User: A tyrosine in a surface loop sits at the middle of this site on an N-acetylmuramoyl-L-alanine amidase from Bacillales. The binder is an antibody Fv, numbered sequentially along each chain.

Target: MEFEGFVIHHSECEQEPRVRFDFTIHADGSVTSSPMLLHHKLIHICLEGNFNRRYELMSLEQKSQLFTASKIIMELSRLHDISPLYLFPHAESCPGADFPWNALVIYPVDGYH

Starting design: VH: QVQLQESGPGLVKPSETLSLTCTVSGFSIRRRIVHWVRQAPGKGLEWLGVINSHGLTDYNTPFTSRLTISVDTSKNQFSLKLSSVTAADTAVYYCARLRRDYATHWGQGTLVTVSS VL: EIVLTQSPDFQSVTPKEKVTITCRASQSIGTSLHWYQQKPDQSPKLLIKHASTLESGIPSRFSGSGSGTDFTLTINSLEAEDAATYYCQQMSGSVVTFGQGTKLEIK

In silico complex, binder last:
Amino acid sequence: MEFEGFVIHHSECEQEPRVRFDFTIHADGSVTSSPMLLHHKLIHICLEGNFNRRYELMSLEQKSQLFTASKIIMELSRLHDISPLYLFPHAESCPGADFPWNALVIYPVDGYH
Amino acid sequence: QVQLQESGPGLVKPSETLSLTCTVSGFSIRRRIVHWVRQAPGKGLEWLGVINSHGLTDYNTPFTSRLTISVDTSKNQFSLKLSSVTAADTAVYYCARLRRDYATHWGQGTLVTVSS
Amino acid sequence: EIVLTQSPDFQSVTPKEKVTITCRASQSIGTSLHWYQQKPDQSPKLLIKHASTLESGIPSRFSGSGSGTDFTLTINSLEAEDAATYYCQQMSGSVVTFGQGTKLEIK
């Protein structure tokens, strides 16, 4: 029953997903969320679009989606008392090798700010 | 069964770089994070930093300029480098696997002595 | 940064007595406080998680209590093998801090 982290997907996943998502971050910036946690140990977040690319190559809309996801991750990490570094890919190609994982982490101020 | 094992040279000269590896077995590193902790002789536990399987790190503030933690997933290994060491860096170094916010498994530790 | 302060630093105790160790956090941490035992020349071993939940395989003479800023580890009937150093620990974000440790010795 302990929460263990986040699984990150993008909608261009080459593997057929069998997992429903707890959050979907749409290209228009809207968020669809499950009314309850679908997976007791893992929160599944899907980014609509192709996110297998470096941050510098992403559109403004994709950068906004990453920021929205990072805020969800920060809020839920605080709520569940877990490090926001528990971020995991769905698969090798989802969200892919070029995915900018550091864009999903809002580091809290350490003990010195 | 879950195991973590630290390894590296036991003696490092002052001003040089301390370099350690943590070899893990019995679990997939893909969904876990690993912390490094040290303990100077006769002293308490001191957290050094954390890394996930994608190479994202966070370091204890006093070490941010000297500490590098890295991961090689193909070898199931985590590595620690601490540059510009002094006698104050003499300690037993541990790697530990956490579940959420507590350490469930610790390596046996390896003593590193900084001495001329 | 959250500072954990343990008390006492050292205690010499008689077998079968009740021992109490405290840990105080500089800010509220809810129940996210964990206790470890470390015997000489050994790695730390998890005793209690989330202030009061006993880890599997740990004897029932160990118990924990508290929330917010004040936490207590209790050994209800000390045994010789309980001679060790005890640490409290918390994690805020990804940052881990430990108490300075409490060493228990047998008289």

What surrounds that tyrosine?

Reply: Target Tyr86 lies against heavy-chain Ile33 and hydrogen-bonds with the CDR-H3 backbone. All structures and binding changes here are computed predictions, not measurements.

User: The first variant combines heavy-chain R31M, N52L, L56Y and Y102N. The old residues contact target Phe88, the Leu85 backbone, the Trp101 region and Glu2, respectively. How does it fare?

Reply: It comes out behind the start in the prediction. With no reliable pose, the loss cannot be traced to one mutation.

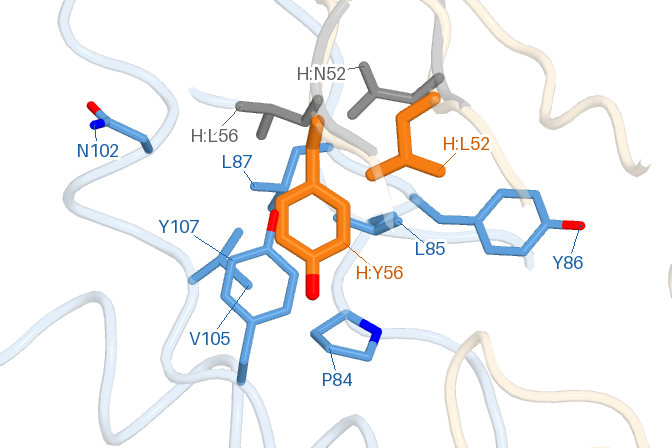
Heavy-chain L56Y and N52L, old side chains gray and new ones orange, with target Leu85, Tyr86 and Asn102 in blue. Throughout, dashed lines are the polar contacts of just the one model drawn; the text goes by what most predictions agree on, which may be fewer bonds.

User: What about light-chain M91T? This CDR-L3 methionine rests on target Ser83.

Reply: Predicted binding is reduced. The new contacts are uncertain, but threonine may be too short to reach that serine.

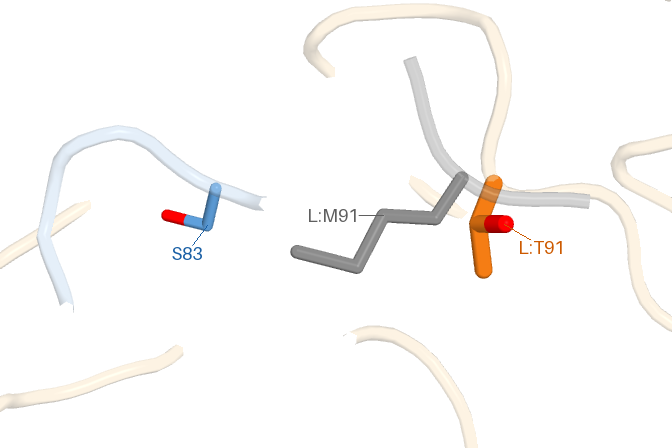
Light-chain M91T beside target Ser83.

User: And heavy-chain R31L, N52W and D101H with light-chain M91S? Heavy-chain Asp101 has no consistent partner, while the others meet target Phe88, Leu85 and Ser83.

Reply: The combination underperforms in silico, and leaves no dependable structure to explain why.

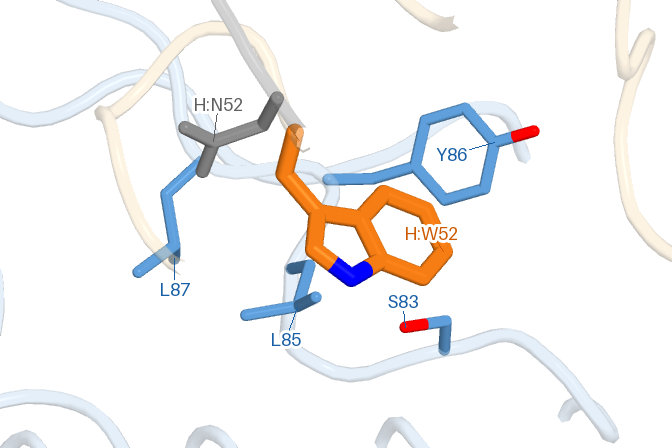
Heavy-chain N52W near target Leu85, Tyr86 and Leu87.

User: What does heavy-chain N52L do alone? In CDR-H2, Asn52 hydrogen-bonds to the backbone of target Leu85.

Reply: It is expected to reduce affinity. Leucine is similar in size but has no amide, so the missing hydrogen bond is a likely cause.

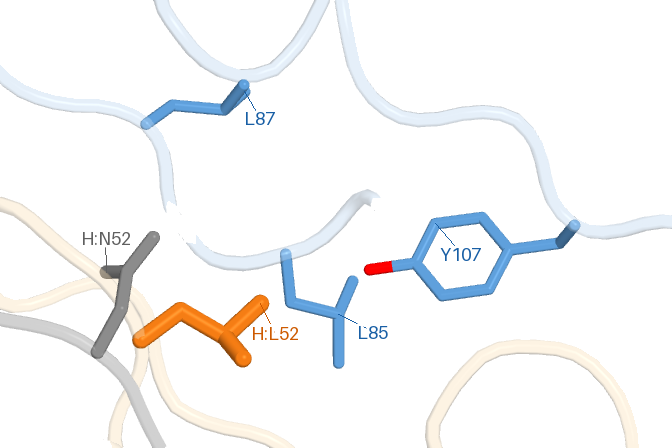
Heavy-chain N52L with target Leu85, Leu87 and Tyr107.

User: Next come heavy-chain R31A, I33L and Y102R with light-chain G93D. The heavy-chain residues touch target Phe88, Tyr86 and Glu2, and the glycine grazes target Ile82 and Ser83.

Reply: This set is predicted to be damaging. Its placement is unresolved, and the four effects cannot be separated.

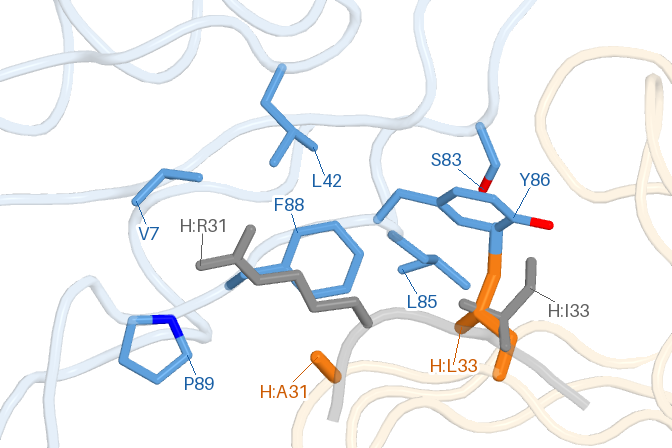
Heavy-chain R31A and I33L near target Tyr86 and Phe88.

User: How about heavy-chain I33K and R100N with light-chain H50K and G93W? Heavy-chain Arg100 lies against target Glu2 and Ile82 and hydrogen-bonds with His80 and Tyr86. The others sit by target Tyr86, Glu2 and Ser83.

Reply: Predicted binding falls. A lysine charge in the packing around target Tyr86 could be costly, though no trustworthy pose supports this.

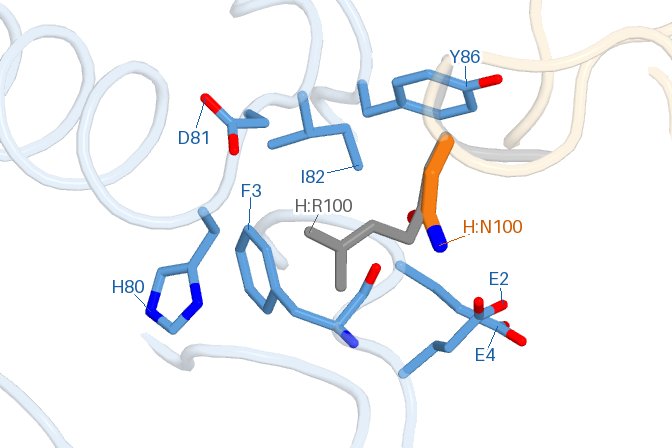
Heavy-chain R100N with target Glu2, His80, Ile82 and Tyr86.

User: And heavy-chain I33W alone, where CDR-H1 meets target Tyr86?

Reply: It comes out behind in the prediction. The bulky indole probably needs more room than the tyrosine leaves.

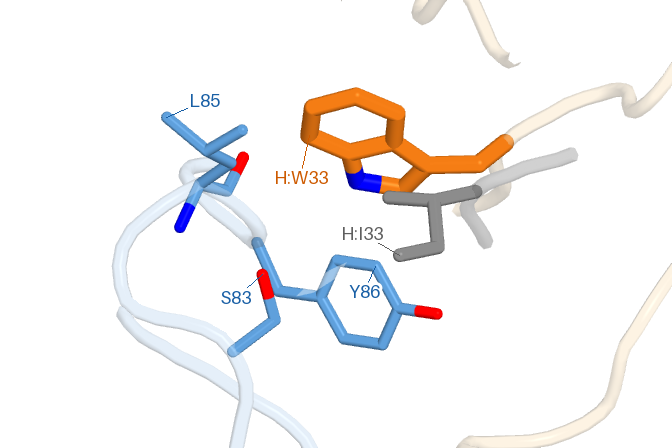
Heavy-chain I33W beside target Leu85 and Tyr86.

User: Take heavy-chain I33V, L56N and D58Y with light-chain M91R. Heavy-chain Leu56 covers target Leu85, Trp101 and Asn102, and the others touch target Tyr86, Tyr107 and Ser83.

Reply: It underperforms in silico, so the start remains the current lead. Losing nonpolar contact from heavy-chain Leu56 or light-chain Met91 might contribute, but neither is isolated here.

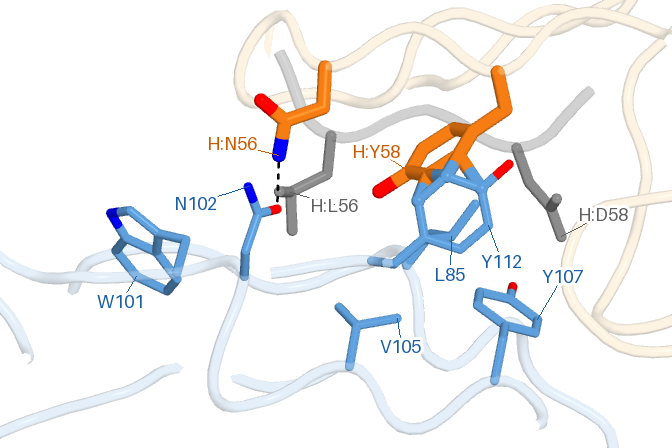
Heavy-chain L56N and D58Y near target Trp101, Asn102 and Tyr107.

User: What of light-chain G93L, at the CDR-L3 glycine that skims target Ile82 and Ser83?

Reply: Predicted binding is improved, and this becomes the current lead. The leucine rests against target Pro84, and its backbone hydrogen-bonds to target Ser83. Heavy-chain Arg99 also gains a salt bridge to target Glu2, and heavy-chain Arg100 a bond to the backbone of target Phe3. The added side chain plausibly fills a gap and helps seat the neighboring loops.

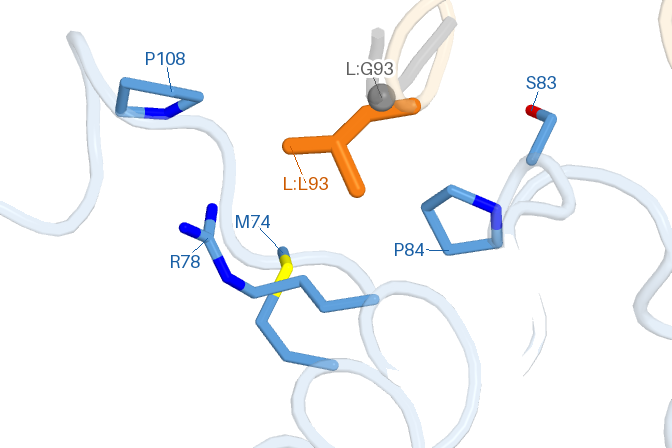
Light-chain G93L with target Arg78, Ser83 and Pro84.

User: On that background, consider heavy-chain H54Y, T57K and R100W with light-chain S94V. The histidine contacts target Leu87 and Trp101, the threonine nothing consistently, the arginine target Phe3, His80 and Tyr86, and the serine target Leu85 and Tyr107.

Reply: It comes out far behind in the prediction. Several hydrogen bonds are at risk together, though the resulting geometry is unknown.

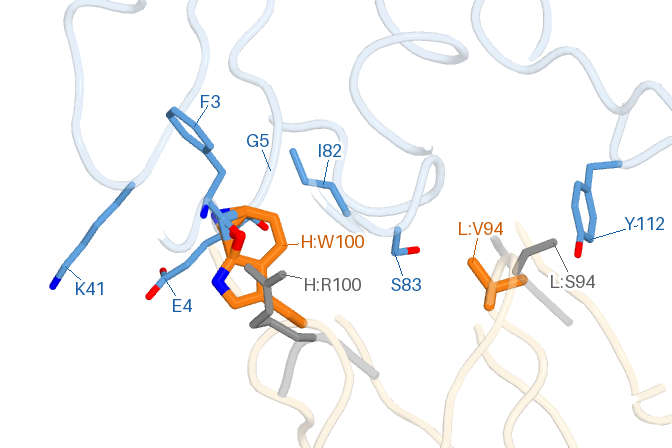
Heavy-chain R100W and light-chain S94V near target Phe3, Ile82 and Ser83.

User: And heavy-chain R31W, I33T, T57I and R100Y? Thr57 has no regular partner, while the others meet target Phe88, the Leu85–Tyr86 pair, and Phe3, His80 and Tyr86.

Reply: This is predicted to be severely damaging. Polar threonine may suit the surface at target Tyr86 poorly, but no pose is firm enough to tell.

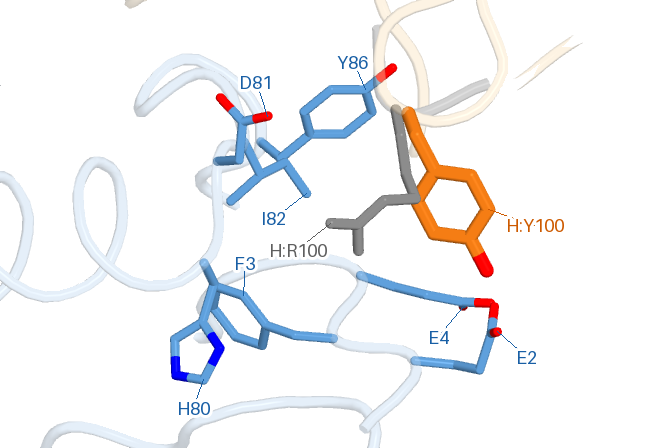
Heavy-chain R100Y with target Phe3, His80 and Tyr86.

User: How does heavy-chain I33W behave in the current lead, where Ile33 touches both target Leu85 and Tyr86?

Reply: Predicted binding is sharply reduced. Tryptophan loses in two backgrounds, strengthening the inference that space here is tight.

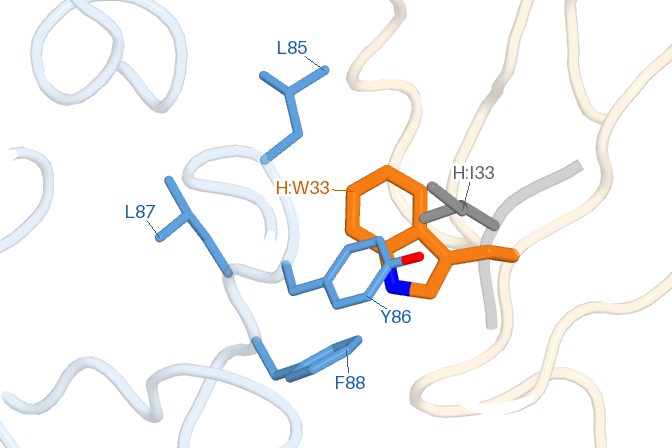
Heavy-chain I33W among target Leu85, Tyr86 and Phe88.

User: What about heavy-chain R100I? This CDR-H3 arginine bonds to the backbones of target Phe3 and His80, and through its own backbone to target Tyr86.

Reply: It is expected to reduce affinity. Isoleucine cannot make the side-chain bonds, and its branching may crowd the loop.

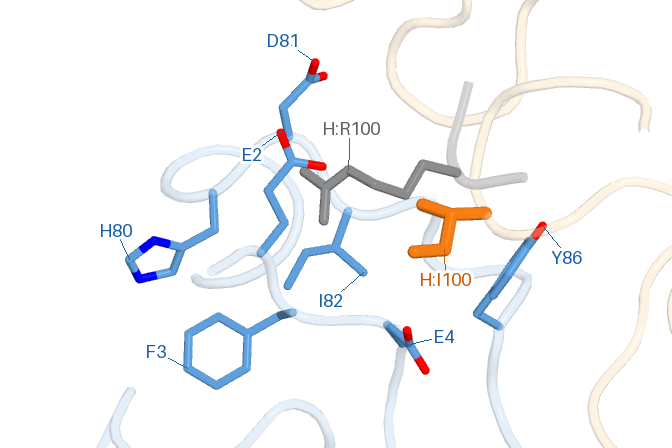
Heavy-chain R100I near target Phe3, His80 and Tyr86.

User: And heavy-chain R100Q, facing those same partners?

Reply: Glutamine also underperforms in silico. Its contacts are unresolved, but polarity alone apparently cannot replace arginine.

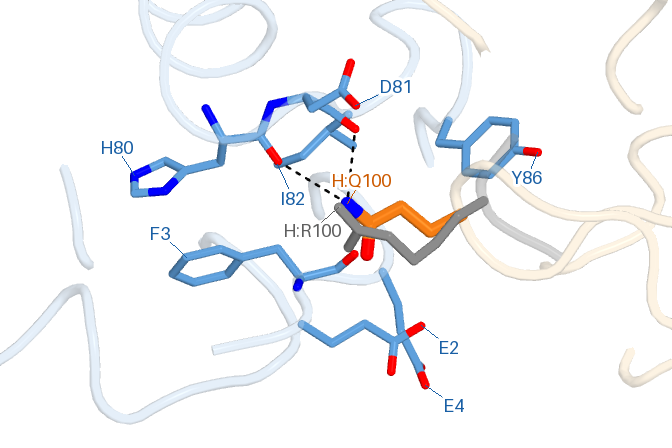
Heavy-chain R100Q near target Glu2, Phe3 and His80.

User: What happens with heavy-chain D58Y? The CDR-H2 aspartate now only brushes target Tyr107.

Reply: It comes out ahead in the prediction and joins light-chain G93L in the current lead. The ring lies against target Gly111 and Tyr112, probably covering surface that aspartate cannot reach. Light-chain Leu93 gains target Ser77 and Arg78, while light-chain Ser94 trades contact with target Leu85 for a hydrogen bond to target Ser83. The earlier set containing D58Y loses, so a group's result need not apply to each member.

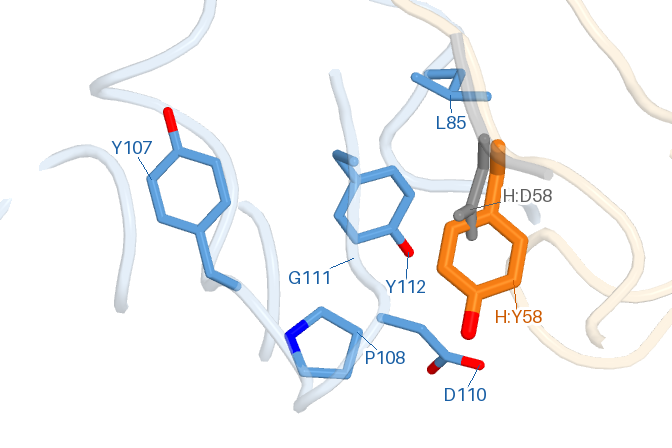
Heavy-chain D58Y with target Tyr107, Gly111 and Tyr112.

User: Consider heavy-chain N52D, H54V, Y59R and Y102E. The first two old residues bond to the backbones of target Leu85 and Leu87, and the tyrosines touch target His113 and, faintly, Glu2.

Reply: Predicted binding drops steeply. There is no reliable pose, but disturbing both bonds to the target backbone is a plausible cause.

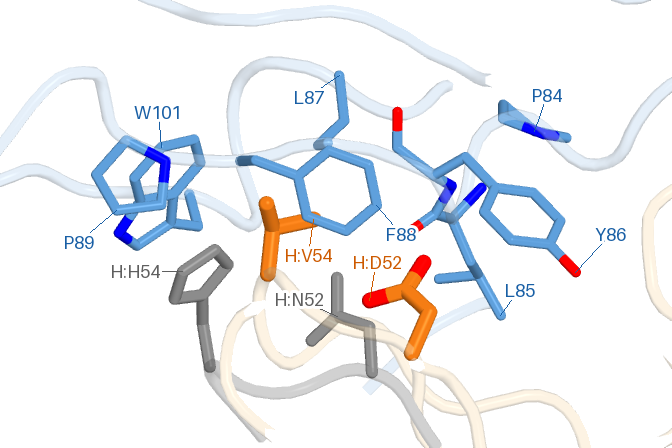
Heavy-chain H54V and N52D beside target Leu85, Leu87 and Trp101.

User: And heavy-chain R31Y, R32L, I33V and R100G? Arg31 and, lightly, Arg32 touch target Phe88, and Ile33 meets target Leu85 and Tyr86. Heavy-chain Arg100 has its three hydrogen-bond partners, contact with target Ile82 and a salt bridge to target Glu2.

Reply: This variant strongly outperforms the current lead in silico, and all four mutations are kept. In the heavy chain, Tyr31 covers target Phe88 and Pro89, Val33 meets target Tyr86 and Phe88, and Leu32 remains peripheral. Gly100 keeps only the backbone bond to target Tyr86, which gains another from heavy-chain His35. Heavy-chain Arg30 exchanges a bond to the backbone of target His90 for contact with target Pro89 and Glu92, and heavy-chain Leu56 leaves target Leu85.

Smaller side chains may let the loops settle around target Tyr86, whereas isoleucine or glutamine at heavy-chain 100 would give up arginine's reach while still taking space. No single mutation can be credited.

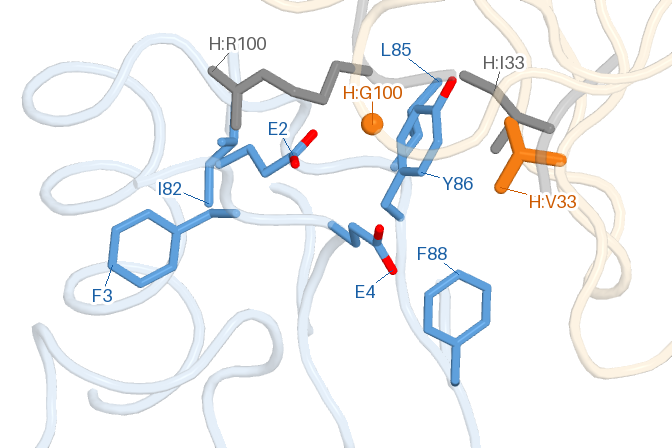
Heavy-chain R100G and I33V around target Tyr86, with Glu2 and Phe88.

User: What does heavy-chain R30T do to that CDR-H1 contact with target Pro89 and Glu92?

Reply: It is predicted to be tolerated, with binding about unchanged, and is not carried forward. Threonine keeps only the proline contact, suggesting the glutamate adds little.

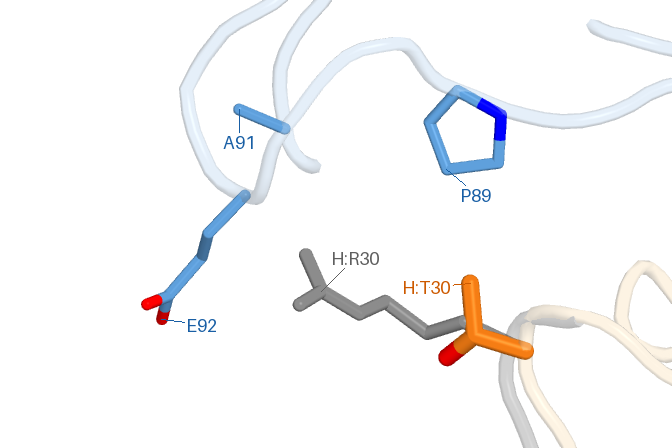
Heavy-chain R30T near target Pro89, Ala91 and Glu92.

User: Which design is best overall, and what does this target want?

Reply: The best carries light-chain G93L and heavy-chain R31Y, R32L, I33V, D58Y and R100G. It comes out far ahead of the start in the prediction, with a confidently modelled interface.

Final design: VH: QVQLQESGPGLVKPSETLSLTCTVSGFSIRYLVVHWVRQAPGKGLEWLGVINSHGLTYYNTPFTSRLTISVDTSKNQFSLKLSSVTAADTAVYYCARLRGDYATHWGQGTLVTVSS VL: EIVLTQSPDFQSVTPKEKVTITCRASQSIGTSLHWYQQKPDQSPKLLIKHASTLESGIPSRFSGSGSGTDFTLTINSLEAEDAATYYCQQMSLSVVTFGQGTKLEIK

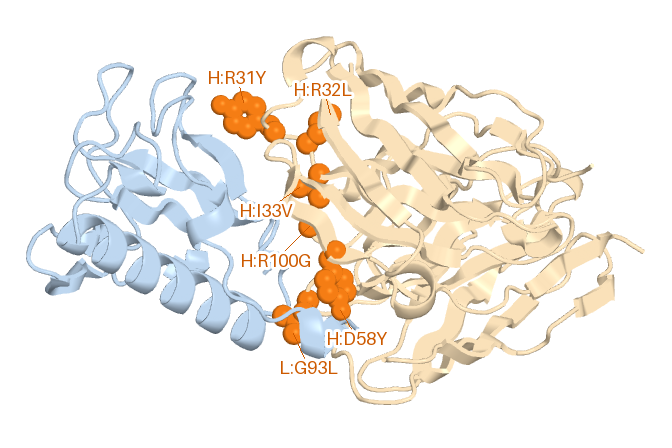
The final complex, target pale blue and binder pale orange, with side chains that differ from the start as orange spheres.

The predictions favor a close fit along target Leu85 to Pro89. Around target Tyr86, that means compact, nonpolar heavy-chain Val33 and hydrogen bonds from heavy-chain His35 and the Gly100 backbone, with aromatic heavy-chain Tyr31 over target Phe88. The valine, glycine and tyrosine are supported only as part of a set.

Heavy-chain Asn52 and His54 supply polar groups for the target backbone, heavy-chain Leu56 covers target Trp101, and heavy-chain Arg99 pairs with target Glu4. Light-chain Leu93 adds packing, and light-chain Ser94 bonds to target Ser83. Tyrosine is favored at heavy-chain 58, although it is not among the final model's main contacts.

The predictions argue against tryptophan at heavy-chain 33, leucine at heavy-chain 52, isoleucine or glutamine at heavy-chain 100, and threonine at light-chain 91.